The target was a PIN domain-containing protein from Gammaproteobacteria, and the sequence shown may be only one domain of it. Its site spanned several helices and neighboring strands and loops, mixing nonpolar patches with charged side chains.

Target sequence: MDNKYHKLYVVDTSVTAKLFIDEELGYEVKQIYRQAIRKEFYLLAPELTCYELTNVLTKAAMPLAEVKEHLRFFEELIKNETLTIVPYSLEILNKASEIASIDTKGQGYISSFDATFHALAILMNAVFITADKSHYRKTKDLVGSIVLLENFYSTG

Starting minibinder, 85 residues: MSDEEIREKVIKNGSNSSDESIKILLVLLLRIKNEEEIKGILKSLTSEELEKLIKYIKENYSSEKAQKLKKIVIEAAEEKKKKEQ

This is the structural model for those sequences.
């Protein structure tokens, strides 16, 4: 039986930012959020995403009034539970530390911030949607529970 | 809050009314600049959802942008009805 393992996704901040900033794969992210608005599946993010999104928007060369309007819509997505913000916990910090400490066999370090999103996905039995190919490559075999945004809607 | 409690809250609260979902979808659609993206999103909606969007726009919005969106939604609804025949 299909179950709720495949109904929960964690989105990193760069994925959510594509709702507000015209970037590659923006259409795919709008479709992901449409499906979440319709409750076809559920989106999660750690509390960290709120501050990272604020940073991305303030650095995006747009008027402050526009930044504030985007943050208001982001708040609406949280209030209607299209996106669920998970507060920090020691359990998340410990799992993120484990992921960030993985020996990637010369592929470079895993950022503890990226590891936080991935940790949440592991702990919630969710799948981490990321546009970060480097993080995906480092972790797909050693951690799992991850999909590239560009492949989310592909049949293969 | 435990992972089980968070997961259960997420799934339980995901039963928001279709009317509330339509309001948020409208706000999303109004923020999209690319008409082809709008059309792609509308293809994924039911005839009932499209009719609710039309009604909600008519009752709540008068801007030029909203009127342009309403026209696009009407065309999408007509196309979907043809395919259902």
């Amino acid at each position: 039986m299909d179950n709720k393992y495949h109904k929960l996704y964690v989105v990193d901040t760069s994925v959510t930012a594509k709702l507000f900033i015209d970037e590659e794969l923006g259409y795919e992210v709008k479709q992901i959020y449409r499906q979440a608005i319709r409750k076809e599946f559920y989106l999660l993010a750690p509390e960290l995403t709120c501050y990272e999104l604020t940073n991305v928007l303030t650095k995006a060369a747009m008027p402050l009034a526009e930044v504030k309007e985007h943050l208001r819509f982001f708040e609406e997505l949280i209030k209607n539970e299209t996106l669920t913000i998970v507060p920090y916990s020691l359990e998340i910090l410990n799992k993120a530390s484990e992921i960030a400490s993985i020996d990637t066999k010369g592929q470079g370090y895993i950022s503890s911030f990226d590891a936080t999103f991935h940790a949440l996905a592991i702990l919630m039995n969710a799948v981490f949607i990321t546009a970060d190919k480097s993080h995906y490559r480092k972790t797909k075999d050693l951690v799992g529970s991850i999909v590239l945004l560009e492949n989310f809607y592909s049949t293969g | 809050m435990s992972d089980e409690e968070i997961r259960e809250k997420v799934i339980k609260n995901g039963s928001n009314s279709s009317d509330e979902s339509i309001k948020i979808l409208l706000v999303l659609l109004l923020r999209i600049k690319n008409e082809e993206e709008i059309k792609g999103i509308l293809k994924s909606l039911t005839s009932e959802e499209l009719e609710k969007l039309i009604k909600y726009i008519k009752e709540n919005y008068s801007s030029e942008k909203a009127q342009k969106l309403k026209k696009i939604v009407i065309e999408a609804a007509e196309e979907k009805k043809k395919k259902e025949q």

Initially, the binder's first helix lay against target L8, Y42 and M124, its second against I37 and F73, and its third against Y27, K30 and R34. All structures and effects on binding described here were computed, not measured. Each mutant was built on, and compared with, the best design so far, called the incumbent.

## Mutant 1

The binder mutation S21→D was predicted to stabilize the complex. Serine had hydrogen-bonded to the backbone of target I37. Aspartate gave up that bond but stayed against I37 and formed a salt bridge with target K39, probably a good trade beside a positive side chain. Binder D3 also no longer sat near the like-charged target E91. This mutant became the incumbent.

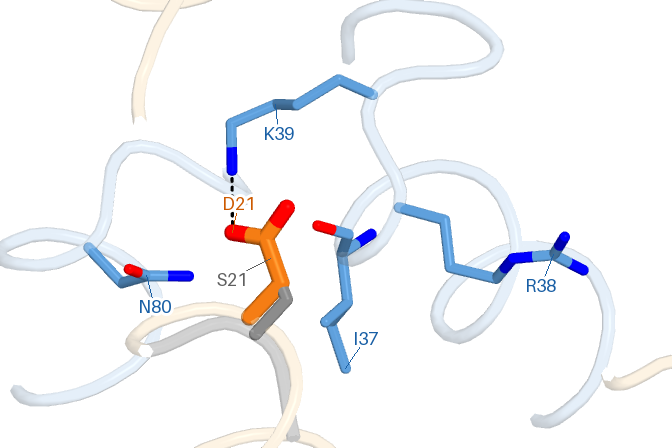
S21→D (old side chain gray, new orange), with target I37, R38, K39 and N80 in blue. Throughout, dashed lines are the polar contacts of just the one model drawn; the discussion ignores those that don't recur across predictions.

## Mutant 2

With V10→A and V27→K, predicted affinity was higher, and both were kept. In helix 1, alanine retained valine's contact with target Y42 but lost T84. In helix 2, lysine still lay against target F73 and added a salt bridge to E76. Its carbon chain and charged tip plausibly suited this aromatic and acidic pair, though neither mutation was tested alone.

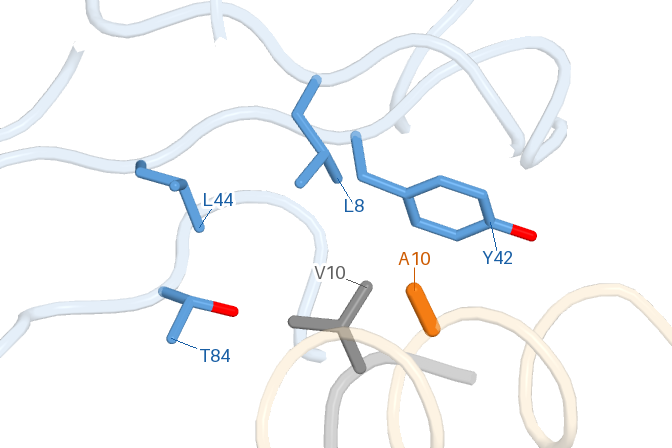
V10→A, with target L8, Y42, L44 and T84.

## Mutant 3

A10→L left predicted binding essentially unchanged. Leucine reached target L8 as well as Y42, so this position seemed to have room for a larger nonpolar group without rewarding it. Alanine stayed.

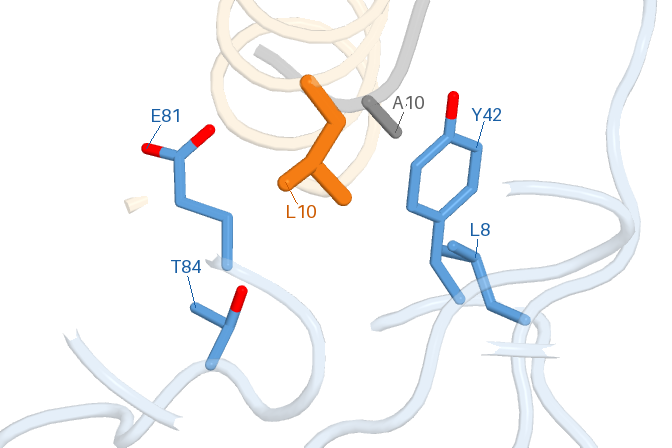
A10→L, with target L8, Y42, E81 and T84.

## Mutant 4

Together, M1→P, D3→E, I11→E and I41→L improved predicted binding. Binder P1 settled against target V86, E3 remained beside M124, and E11 made no lasting contact. In helix 3, isoleucine had met target Q31 and R34. Leucine also reached Y27 and K30, and its backbone hydrogen-bonded to R34. Branching farther from the backbone may have fitted this patch better, but helix 1 exchanged contacts too, so the credit could not be assigned. All four were carried forward.

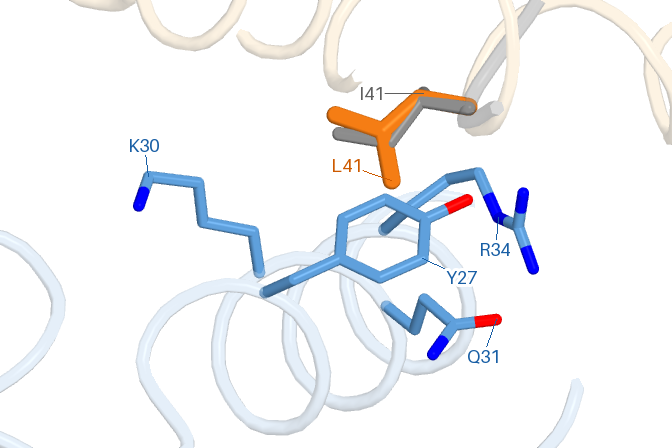
I41→L, with target Y27, K30, Q31 and R34.

## Mutant 5

The combination E3→P, E20→F and I24→V was predicted to destabilize the complex. Binder P3 still met target M124, V24 still met I37 and N80, and F20 pressed more closely on N80. However, binder R7 and A10 lost target H6, and D21 lost its bridge to target K39. Proline may have disturbed helix 1, or the changes in helix 2 may have shifted its fit. The incumbent stood.

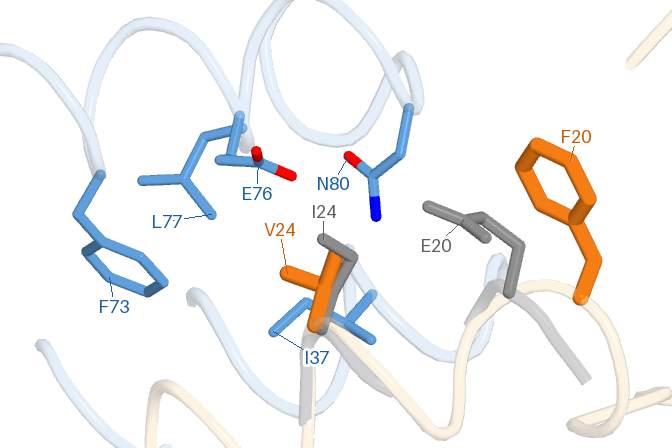
I24→V and E20→F, with target I37, F73, E76, L77 and N80.

## Mutant 6

N13→E made no appreciable difference to predicted affinity and was not kept. Asparagine had only grazed target Y42. Glutamate sat near the like-charged target E81, while binder K9 gained contact with that same residue, perhaps offsetting the repulsion.

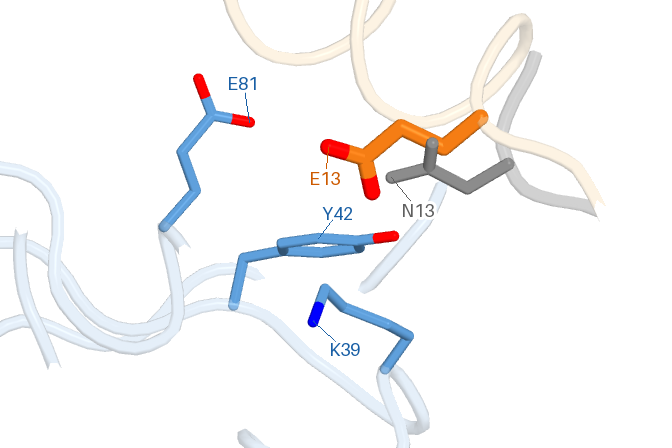
N13→E, with target K39, Y42 and E81.

## Mutant 7

Predicted binding was sharply reduced by N13→K, L28→Q, E37→P and G40→P, and the binder adopted a different pose. Binder L28 had covered target I37 and F73, whereas Q28 lay by H6, K7 and L8. Binder E37's bridge to target K30 vanished, the prolines ended up near target M124, V86 and P87, and K13 found no steady partner. Losing a nonpolar anchor and putting prolines into helix 3 were both plausible causes. The mutant was discarded.

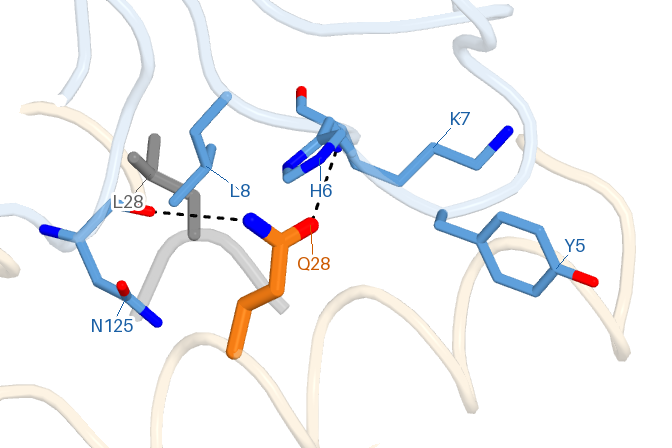
L28→Q, with the old binder laid onto the new pose, beside target Y5, H6, K7, L8 and N125.

## Mutant 8

For D21→E, I24→L, G40→A and L41→K, predicted affinity was much lower. The longer acid at binder position 21 bridged to target R38, giving up K39 and a hydrogen bond to N80. Binder L24 added target E76, while A40 made no stable contact. Binder K41 lost target Y27 and placed a positive charge near K30 and R34, which was probably unfavorable. Binder L28 also slipped off target F73. None was retained.

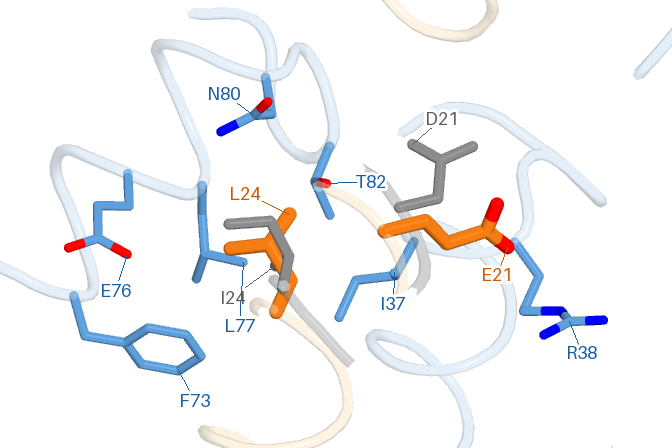
I24→L and D21→E, with target I37, R38, F73, E76, L77, N80 and T82.

## Mutant 9

I24→T, E37→I and L41→A were predicted to destabilize the complex severely. The binder docked differently, with T24 near target E91 and L123, I37 against target L8, Y42, L44 and T84, and A41 by target M124. Shrinking two nonpolar side chains while removing the bridge to target K30 may have left too little to hold the original pose. The incumbent remained.

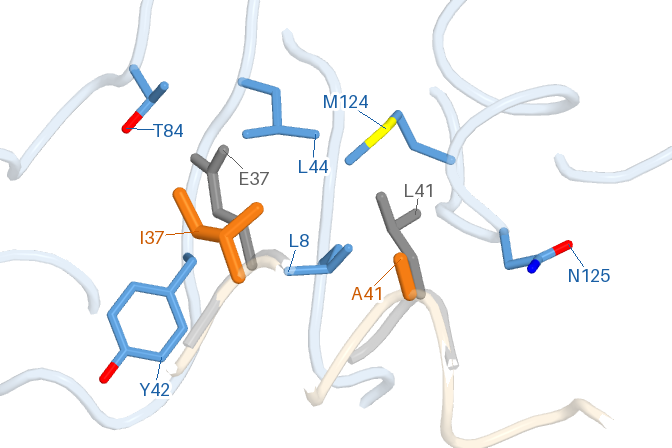
L41→A and E37→I, with the old binder laid onto the new pose, beside target L8, Y42, L44, T84, M124 and N125.

## Mutant 10

After S44→A and L45→V, predicted binding was about the same. Alanine could not make serine's hydrogen bond to target R34, and valine lost leucine's contact with R38. Binder E37 and E49 made closer contact with target K30 and R38, respectively, possibly compensating. The pair was not adopted.

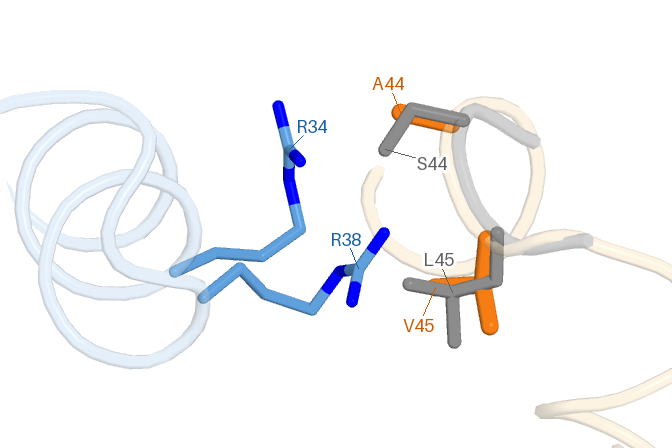
S44→A and L45→V, with target R34 and R38.

## Mutant 11

L28→F, E37→N and E49→Q lowered predicted affinity greatly. Phenylalanine kept target I37 and F73 and added L19, K30 and R34, but binder L25 lost target R34 and binder K27 lost F73, suggesting crowding. The two amides removed salt bridges to target K30 and R38, although binder Q49 still hydrogen-bonded to R38. The ring's wider reach did not rescue the mutant, which was dropped.

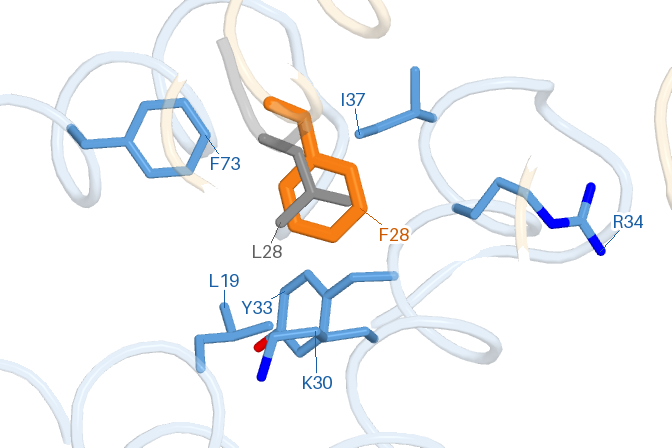
L28→F, with target L19, K30, Y33, R34, I37 and F73.

## Mutant 12

Pairing I32→L with S44→A reduced predicted binding. Binder L32, in a loop, still touched target K30, and A44 rested against R34 without serine's hydrogen bond. Elsewhere, binder L28 lost target F73, binder R31 lost H70, and binder E37 lost its bridge to K30. Since S44→A had been tolerated in mutant 10, the loop mutation was the likelier cause, though it was not isolated. The incumbent held.

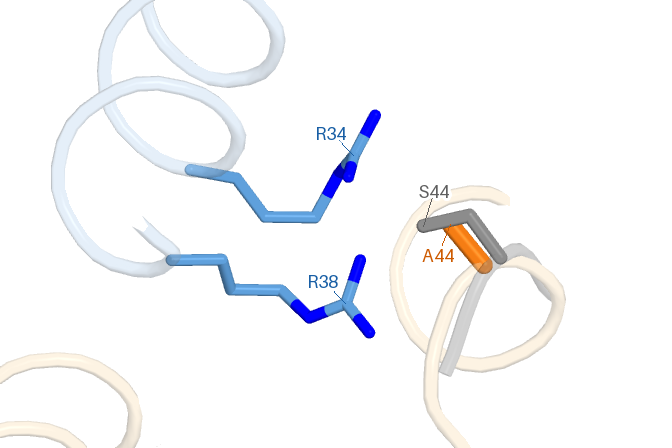
S44→A, with target R34 and R38.

## Mutant 13

The set N16→K, S17→V, E20→A and L45→V was predicted to stabilize the complex and gave a new incumbent. Binder V17 lay against target R38, which serine had only brushed, while V45 drew back from it. Binder K16 and A20 made only glancing contacts, and I24 gained target E76. Valine 17 may have suited the arginine's carbon chain, but these small shifts did not clearly explain the gain.

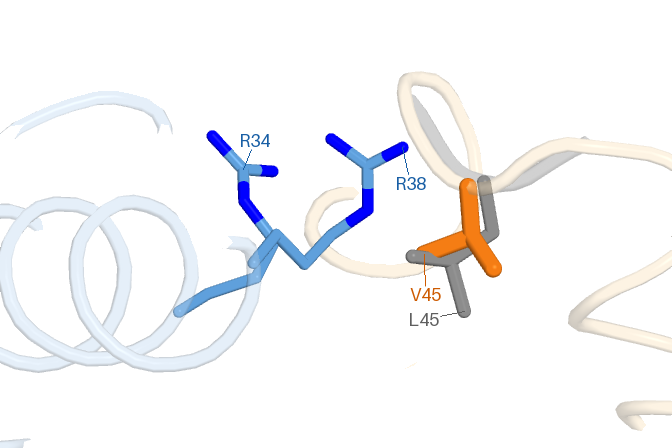
L45→V, with target R34 and R38.

## Mutant 14

With E37→L alone, predicted affinity was lower. Leucine preserved the contact with target Y27 but could not form glutamate's salt bridge to K30. With no other contact changing, the charge pair appeared to be what mattered. Glutamate stayed.

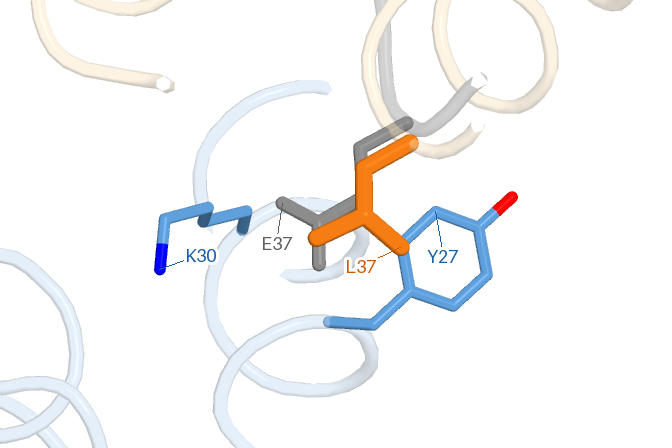
E37→L, with target Y27 and K30.

## Mutant 15

Predicted binding improved with N13→E, S15→G and S44→A, and all three were kept. This time binder E13 lay against target K39 and hydrogen-bonded to Y42. Binder G15 remained peripheral, while A44 traded serine's bond to target R34 for nonpolar contact and a backbone hydrogen bond to R38. Neither N13→E nor S44→A had brought a gain earlier, so the loop changes at binder positions 15 to 17 may have altered their setting.

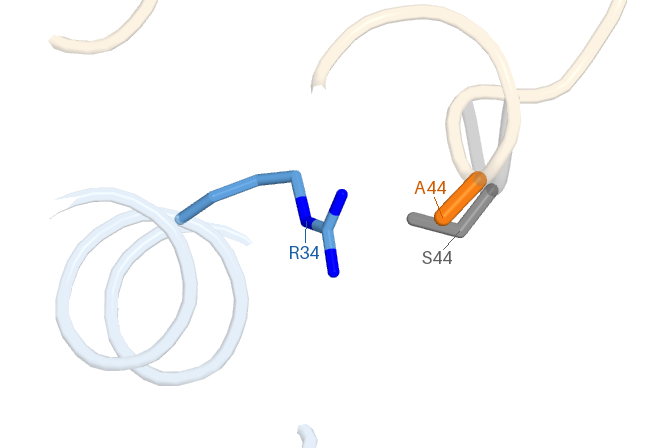
S44→A, with target R34.

## Mutant 16

R7→M, K16→R, I24→E and E37→K reduced predicted binding drastically, and no reliable pose emerged. In the incumbent, binder R7 had hydrogen-bonded to the backbone of target H6 and N125, which methionine's side chain could not do, while K16 was peripheral. Binder E24 would have put a charge beside target I37 and E76, and binder K37 would have faced target K30. These explanations remained conjecture, and the mutant was rejected.

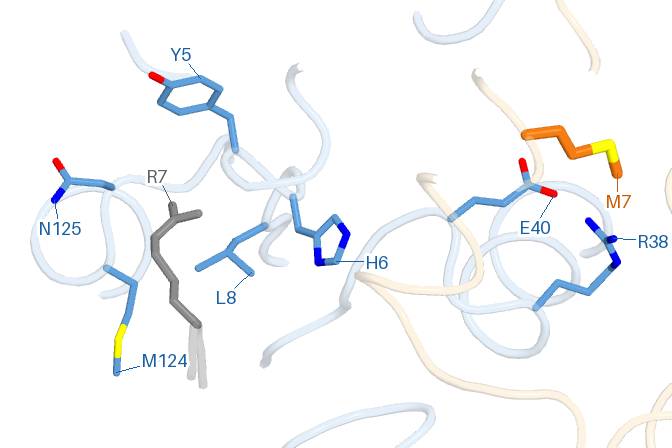
R7→M, with the mutant laid onto the earlier design's pose, beside target Y5, H6, L8, R38, E40, M124 and N125.

## What the target wanted

Mutant 15 was the best design overall, with a confidently modelled interface and far higher predicted affinity than the start.

Its sequence: PSEEEIREKAEKEGGKVSDADIKILLKLLLRIKNEEEIKGLLKAVTSEELEKLIKYIKENYSSEKAQKLKKIVIEAAEEKKKKEQ

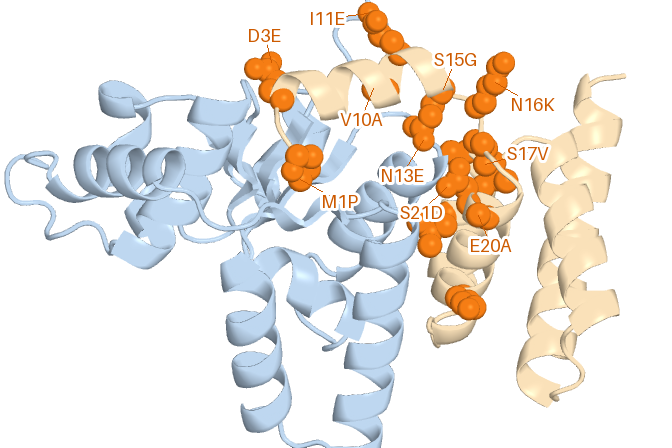
The whole final complex, with the target pale blue, the binder pale orange, and side chains that differ from the start as orange spheres.

The predictions favored aliphatic side chains at the center: binder I24 against target I37, L28 against I37 and F73, and L41 against Y27, K30, Q31 and R34. Around them they favored complementary charges. The clearest cases, each tested alone, were binder D21 with target K39 and binder E37 with target K30. Less direct evidence supported binder K27 with target E76, binder E49 with target R38, and binder R7 bonding to the target backbone. Binder position 10 accepted either alanine or leucine.

The predictions argued against removing the acid at binder position 37. Mutants that replaced I24 or L28, put lysine or alanine at position 41, or introduced proline into a helix also fared worse, although those mutations always came in groups. Extra contact alone was not enough, and the favored designs preserved both the nonpolar fit and the charge pairs around it.